# Antibody Fv design against a Tetragenococcus HTH cro/C1-type domain-containing protein

Target sequence (possibly one domain of the protein): MSFEDKDFIIRQIKQLAEGIGQFLSLQSVKELIHYDNAEKDLVSDAEIEAILLMHSVRKIQQDNNLTDETVSEELGVNQDDLASLENAEKVPTPDELVSLRNFVNNV

Starting Fv: VH: EVQLVQSGAEVKKPGESLKISCRGSGYTFTGYLIGWVRQMPGKGLEWMGIILPSIDYIRYSPSFQGQVTISADKSINTAYLQWSSLKASDTAMYYCARSSFDLRTLADFFDYWGQGTLVTVSS VL: DIQMTQSPSSLSASVGDRVTITCRASQSIDSSLNWYQQKPGKTPKLLIYAASNLPSGVPSRFSGSGSGTDFTLTISSLQPEDFATYYCQQHYSSLRVSFGQGTKVEIK

A model of the two together, with the target as the first chain:
């Protein structure tokens, strides 16, 4: 397993998120990036979801001119953890995923 | 408001080509999946395939692979369904539909449908 | 591909009856199932999403249940306007959609 392989998968997910205007199901994202058994040991389902949600969080932040502090406060997640979720450096907790979904759904 | 408007009904003969259209408005067209659904007279709904125009991704149902071509013209927010050589068995209503995704339930569904294009192929 | 099988293919019922329609997936799809209603001569309409959720404007007499492979659509008290064909559709992947064959509900 190499760090370069994980970083490649993360870049594919982010590139996909940039090109679409809707959320896609986790299974659809996995299919589009040709995710398979070897890739699941590098980036988990929860981490993929967090990357996708964080992409939407950052777009909402930009579109509404929100500060990093406001986003962190509304999510209940500190800025370092948000950055880690965005880059699959941290496996999200179930509570973090719920917070991310609620934030994106409420705009 | 989101709308999908399809081209008008067609009456064709076997062997002729045909391209029908589905124009989206009221949303960012290129970022959403558009599905094509066939309904033969008196029969059920059959998924034919999908397109995601922003990344030029197209997937066909196995039953329709090689039978039709799905495409889009992003500059005019239009998806297409095309036959190179129609058969009498292609007589059907054809719908386009846009998918949506609900983050709360993690569900996707076809929530906006075109009005349908009736294609009649007879000798 | 995930095959969806509906039961029954058709049914007749009286106004006020409780109607149930079932849908079975060839593999587990968790709760990734939608129901559509299509009235004669009309376009399909989303009725239930994610197995059990009602979109705004859908009457509360409609309900859905199930997970895994077995799903049910229930109409608690059939109304004359519910005369239609009902389709289940899996959305486990929006890139690989499939519909059930449909259930036609006729009013006696």
């Amino acid at each position: 397993m190499s760090f370069e392989d994980k970083d490649f998968i993360i870049r594919q997910i982010k590139q996909l998120a940039e090109g679409i205007g809707q959320f896609l199901s986790l299974q659809s994202v996995k299919e589009l990036i040709h995710y398979d058994n070897a890739e699941k040991d590098l980036v988990s389902d929860a981490e993929i979801e967090a990357i996708l949600l964080m992409h939407s969080v950052r777009k909402i932040q930009q579109d509404n001119n929100l500060t990093d502090e406001t986003v962190s406060e509304e999510l209940g997640v500190n800025q370092d953890d948000l950055a880690s979720l965005e880059n699959a450096e941290k496996v999200p907790t179930p509570d973090e995923l719920v917070s991310l979904r609620n934030f994106v759904n409420n705009v | 408001e989101v709308q999908l408007v399809q081209s008008g009904a067609e009456v064709k003969k076997p062997g002729e080509s045909l391209k029908i259209s589905c124009r989206g408005s009221g949303y960012t067209f290129t970022g959403y999946l558009i599905g094509w659904v066939r309904q033969m007279p008196g029969k059920g709904l059959e998924w034919m395939g999908i397109i995601l125009p922003s990344i030029d991704y197209i997937r066909y149902s196995p039953s329709f692979q090689g039978q039709v071509t799905i495409s889009a013209d992003k500059s005019i927010n239009t998806a297409y369904l095309q036959w190179s050589s129609l058969k009498a068995s292609d007589t059907a209503m054809y719908y386009c539909a846009r998918s949506s995704f609900d983050l709360r339930t993690l569900a996707d569904f076809f929530d906006y449908w075109g009005q349908g294009t009736l294609v009649t192929v007879s000798s | 591909d995930i095959q969806m099988t509906q039961s029954p293919s058709s049914l007749s019922a009286s106004v006020g009856d409780r109607v149930t329609i079932t849908c079975r997936a060839s593999q587990s799809i968790d709760s990734s199932l939608n129901w559509y209603q299509q009235k004669p001569g009309k376009t399909p309409k989303l009725l239930i999403y994610a197995a059990s959720n009602l979109p705004s404007g859908v009457p509360s007499r409609f309900s859905g249940s199930g997970s895994g492979t077995d799903f049910t659509l229930t109409i608690s008290s059939l109304q004359p306007e519910d005369f239609a064909t009902y389709y289940c559709q899996q959305h486990y992947s929006s890139l690989r959609v499939s519909f059930g064959q449909g259930t036609k509900v006729e009013i006696k």

The site centres on the target's G21–S25 loop and the helical residues flanking it. VH covers the loop and reaches toward the C-terminal helix, while VL meets Q27, S28, E31 and L32. Binder residues are marked VH or VL and numbered sequentially along each chain; unmarked residues belong to the target.

All structures and binding outcomes here are computed, and none has been measured. Each variant is compared with the working design, the best so far.

1. VL changes Y to W at position 92 and L to F at position 95. The tyrosine rests against Q27, and the leucine against S28, E31 and L32. With these mutations, recognition of the target is predicted to stay about the same, so neither is kept. Both larger side chains meet the same partners, suggesting that extra bulk fits but adds little.

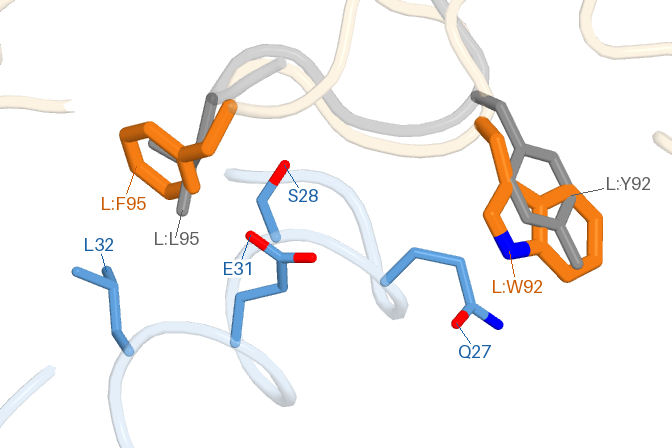
VL Y92W and L95F beside Q27, S28, E31 and L32, with old side chains gray, new ones orange and target residues blue. The close-ups each come from a single predicted structure, whose polar contacts are dashed; the text goes by what most predictions agree on, which may be fewer bonds.

2. This variant changes R to F at VH position 104 and S to Y at VL position 94. The arginine grazes N105, while the serine hydrogen-bonds to S28 through both backbone and side chain. Should the pair be adopted, the target is expected to be held far more weakly, and it is dropped. No reliable binding arrangement emerges. A tyrosine may not fit the serine's close polar contact, but either mutation could be responsible.

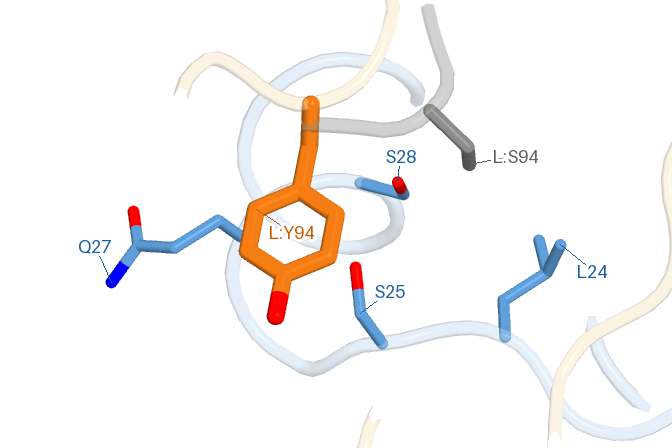
VL S94Y with target L24, S25, Q27 and S28.

3. The mutations are F to Y at VH position 101 and Y to P at VL position 92, where the old rings lie against F23, L24 and S25, and against Q27, respectively. The short version: likely no change in binding, and the working design stands. The new tyrosine covers the same loop residues, while proline hardly reaches Q27, hinting that this contact matters little.

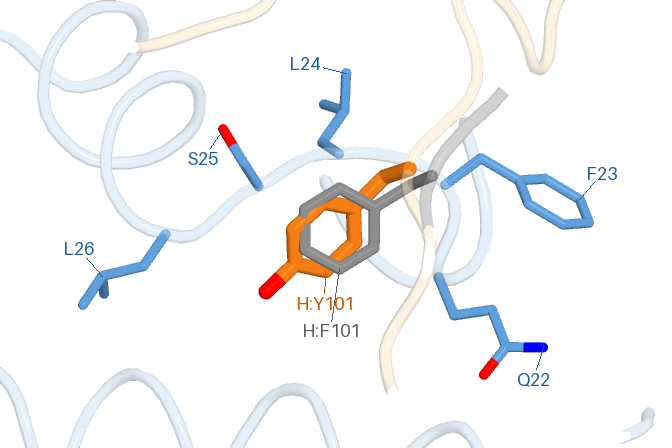
VH F101Y with target residues Q22 to L26.

4. VH changes R to Q at position 59 and D to F at position 102. The arginine forms a salt bridge with E31, and the aspartate only brushes N105. If these go ahead, the working design is predicted to remain the better binder, so both are discarded. The variant has no dependable modelled placement. Losing the charge pair and adding a bulky ring are both possible causes.

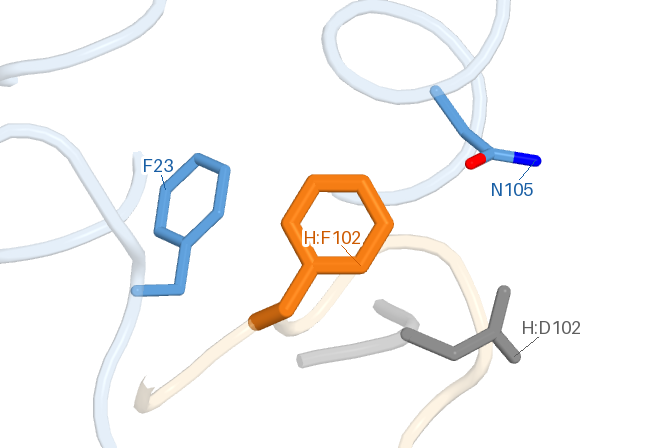
VH D102F, laid onto the working design's pose, with target F23 and N105.

5. VH changes L to D at position 106, in CDR-H3, where the leucine makes only glancing contact with E49 and R101. According to the structural model, this greatly increases binding, and the variant becomes the working design. The aspartate sits against S25 and hydrogen-bonds to the L26 backbone, while VH L103 gains contact with N105. A carboxylate can accept hydrogen bonds from exposed backbone NH groups, as often happens at the start of a helix, which plausibly explains its advantage over leucine.

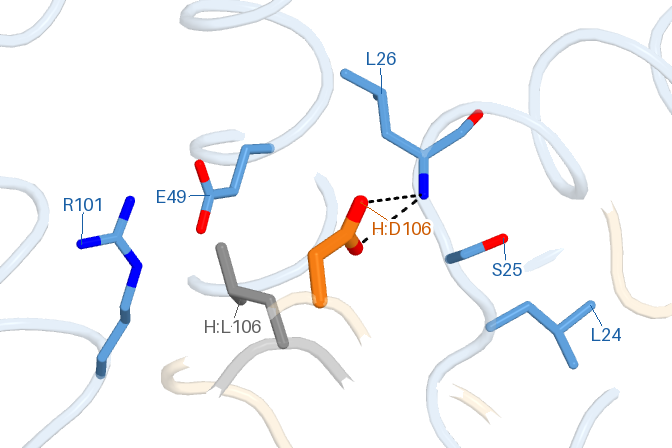
VH L106D with target L24, S25, L26, E49 and R101.

6. VH changes L to V at position 103 and R to Q at position 104. The leucine contacts F23, L53, V104 and N105, and the arginine skims N105. For this variant, predicted binding improves, and both mutations carry forward. Valine lies against R101 and N105, and glutamine hydrogen-bonds to N102. A neutral amide may suit this polar helix better than a positive charge near R101, though the two mutations' contributions cannot be separated.

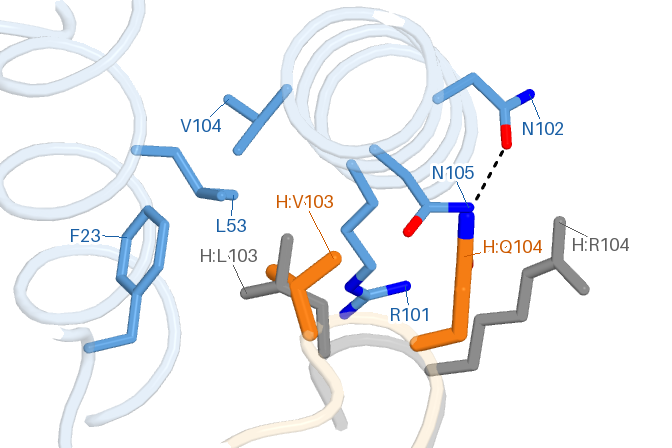
VH L103V and R104Q with target F23, L53, R101, N102, V104 and N105.

7. VH changes T to E at position 30, a CDR-H1 residue with no lasting target contact. Should this mutation be made, recognition is expected to continue essentially unaltered, and it is not kept. The glutamate also finds no steady partner, so its charge presumably has little to act on.

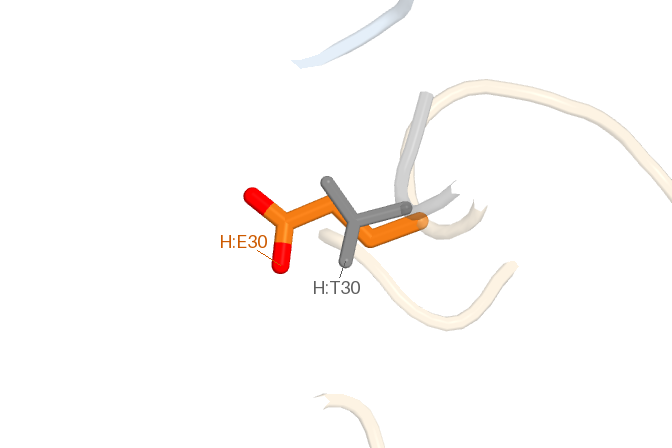
VH T30E, with no target residue close enough to be drawn.

8. VL changes L to I at position 95, which lies against S28, E31 and L32. The target is predicted to be held about equally tightly, so leucine stays. Isoleucine misses S28 but retains E31 and L32. Together with the phenylalanine of variant 1, this suggests that several hydrophobic shapes will serve.

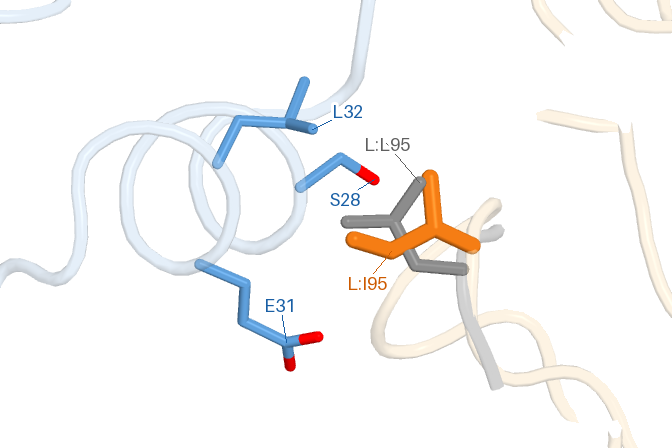
VL L95I with target S28, E31 and L32.

9. VH changes G to D at position 31 and F to Y at position 101. The glycine makes a backbone-to-backbone hydrogen bond with G21, and the phenylalanine covers F23, L24 and S25. In short: likely better binding, and both mutations enter the working design. Aspartate rests on G21, tyrosine keeps the ring's partners, and VH I55 reaches G19. Hydrogen bonds from VH positions 31–33 to the loop are lost, however, so the contacts do not readily explain the gain. Neither mutation is tested alone.

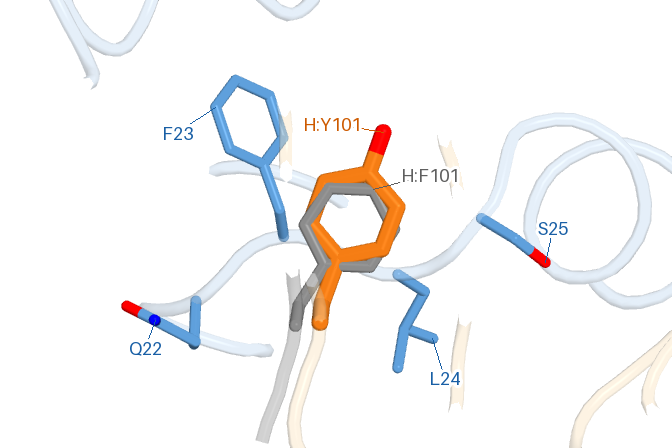
VH F101Y with target Q22, F23, L24 and S25.

10. This variant changes Y to W at VH position 57 and S to Q at VL position 93. The tyrosine leans on L32, and the serine hydrogen-bonds to E31. If the pair goes ahead, the working design is expected to bind better than the variant, and it stays in place. Tryptophan still meets L32, but glutamine has no stable contact, and VL S94 loses its backbone hydrogen bond to S28. These losses may outweigh a regained salt bridge between VH R59 and E31, although the tryptophan could also contribute.

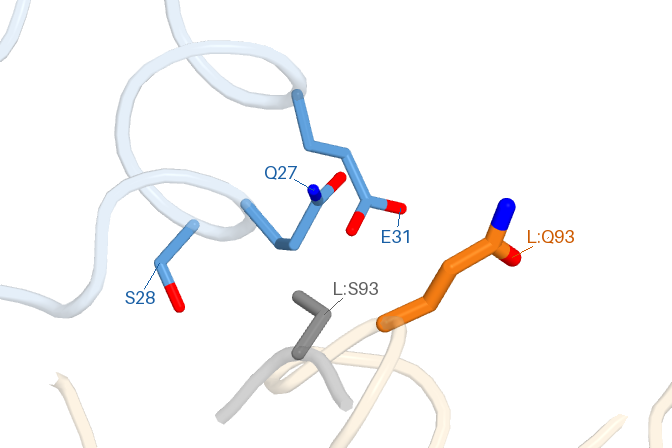
VL S93Q with target Q27, S28 and E31.

11. The mutations are Y to L at VH position 101, which covers F23, L24 and S25, and L to Y at VL position 95, which now contacts S28 and L32. In the model, they sharply decrease binding, and neither is retained. Leucine reaches the same loop residues, and the new tyrosine adds hydrogen bonds to E31 and the L32 backbone, while VH Y32 loses Q22 and VH V103 loses F23. Removing the ring may loosen the fit around the loop, but the VL mutation cannot be excluded as a cause.

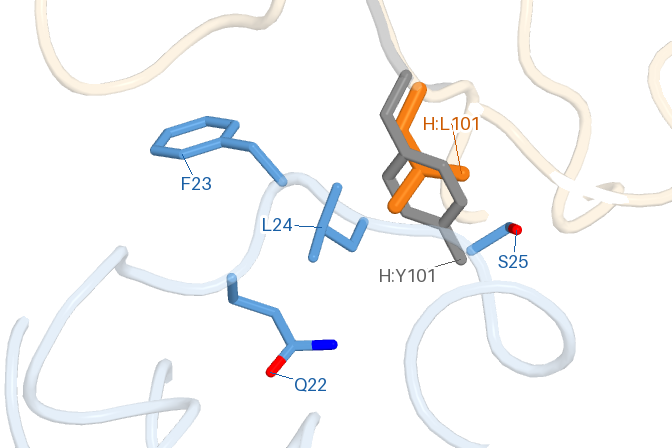
VH Y101L with target Q22, F23, L24 and S25.

12. VH changes Y to F at position 101 and D to L at position 106, restoring both starting residues. The tyrosine lies over F23, L24 and S25; the aspartate touches S25 and bonds to the L26 backbone. For this variant, binding probably deteriorates greatly, so the working design is unchanged. Phenylalanine keeps the loop contacts, but leucine lies against E49 and the L26 hydrogen bond is gone. Given variant 5, losing the aspartate is the likelier cause.

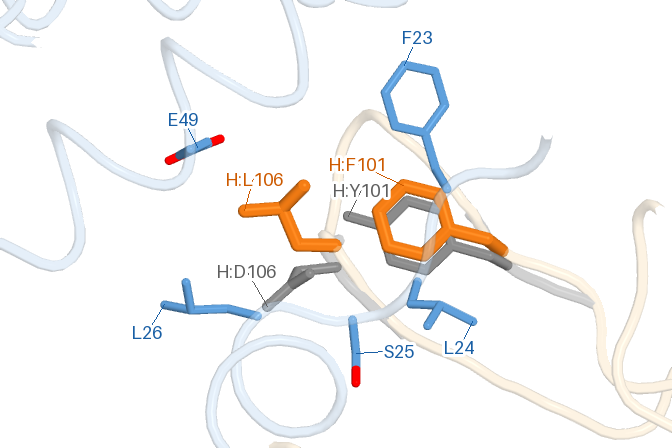
VH Y101F and D106L with target F23, L24, S25, L26 and E49.

13. VL changes Y to L at position 92, where the ring rests on Q27. With this mutation, predicted recognition is about the same, and tyrosine is retained. Leucine only skirts S25 and Q27. As with tryptophan and proline earlier, the result suggests that close packing here contributes little.

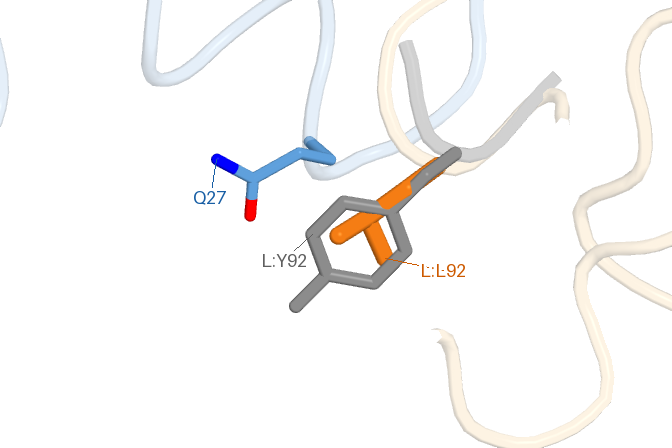
VL Y92L with target Q27.

14. VH changes Y to V at position 101, the ring over F23, L24 and S25. Should this be adopted, the target is expected to be held more weakly, so it is set aside. Valine touches the same residues, but VH D108 loses its hydrogen bond to the S25 backbone, and VH I55 and V103 lose G19 and N105, respectively. A broad aromatic face probably fills this space and supports its neighbours better, which also fits variant 11.

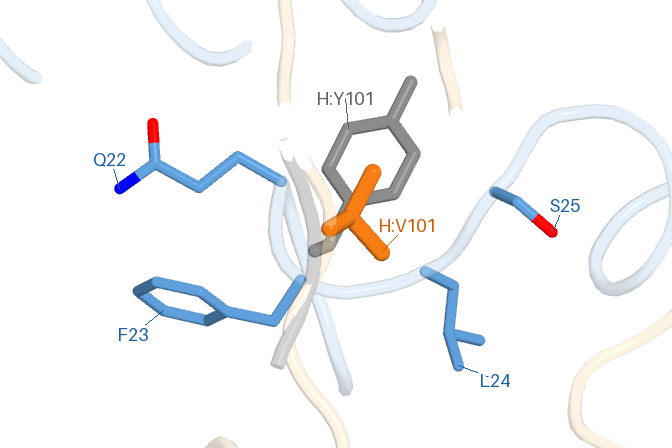
VH Y101V with target Q22, F23, L24 and S25.

15. VL changes Y to R at position 92 and L to K at position 95, replacing side chains that contact Q27, and S28 and L32, respectively. The short version: likely worse binding, and neither carries forward. Arginine scarcely meets S25 and Q27. Lysine lies against E31 without forming a salt bridge, and VL S94 loses its side-chain hydrogen bond to S28. Giving up hydrophobic contact with L32 is a plausible cost, though the arginine may share responsibility.

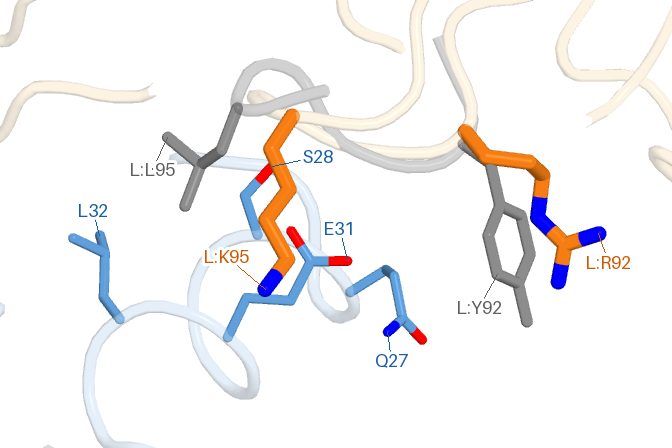
VL Y92R and L95K with target Q27, S28, E31 and L32.

16. VH changes D to E at position 108. The aspartate sits against S25 and hydrogen-bonds to its backbone and side chain. If this goes ahead, the working design is predicted to be roughly matched as a binder, so aspartate stays. Glutamate preserves those bonds, touches L24 and also bonds to S28. The carboxylate appears to serve at either length, and the added contacts bring no clear gain.

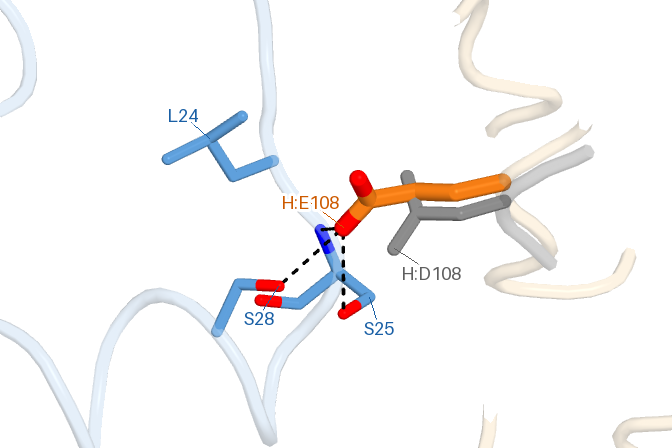
VH D108E with target L24, S25 and S28.

The best design overall is variant 9, carrying VH G31D, F101Y, L103V, R104Q and L106D with VL unchanged. It is predicted to bind far better than the starting Fv, with moderate confidence in the modelled interface.

Final sequence: VH: EVQLVQSGAEVKKPGESLKISCRGSGYTFTDYLIGWVRQMPGKGLEWMGIILPSIDYIRYSPSFQGQVTISADKSINTAYLQWSSLKASDTAMYYCARSSYDVQTDADFFDYWGQGTLVTVSS VL: DIQMTQSPSSLSASVGDRVTITCRASQSIDSSLNWYQQKPGKTPKLLIYAASNLPSGVPSRFSGSGSGTDFTLTISSLQPEDFATYYCQQHYSSLRVSFGQGTKVEIK

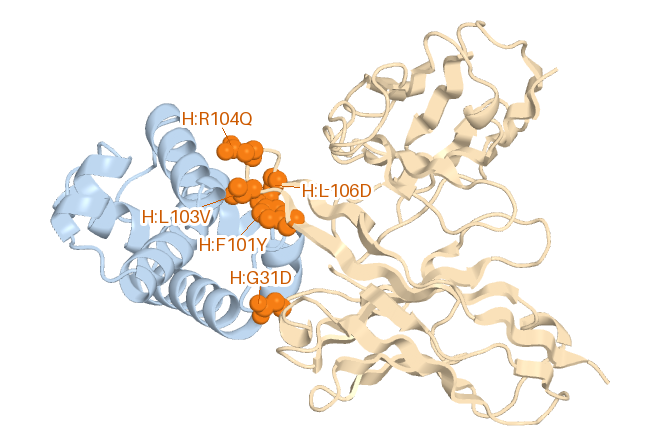
The whole final complex, with the target pale blue, the binder pale orange and side chains that differ from the start as orange spheres.

The predictions favor a CDR-H3 that combines aromatic packing with hydrogen bonds to the target's backbone. The clearest preference is for aspartate at VH 106, facing S25 and L26. Beside it, VH 101 suits tyrosine or phenylalanine over F23–S25, and VH 108 accepts aspartate or glutamate at S25. Valine at VH 103 and glutamine at VH 104 are favored as a pair against the C-terminal helix, and aspartate at VH 31 is supported only together with VH Y101. VH L33, L52, I55 and Y57 supply hydrophobic contact with L24, I20 and L32.

In VL, the models favor keeping the small serines at 93 and 94 for hydrogen bonds to E31 and S28, and a hydrophobic residue at 95 against L32. VL R96 pairs with E31 but is never varied, while VL 92 and VH 30 appear tolerant. The predictions argue against leucine at VH 106 and a small aliphatic residue at VH 101. With less certainty, since these mutations come only in pairs, they also discourage phenylalanine at VH 102 or 104, larger residues at VL 93 and 94, and lysine or tyrosine at VL 95.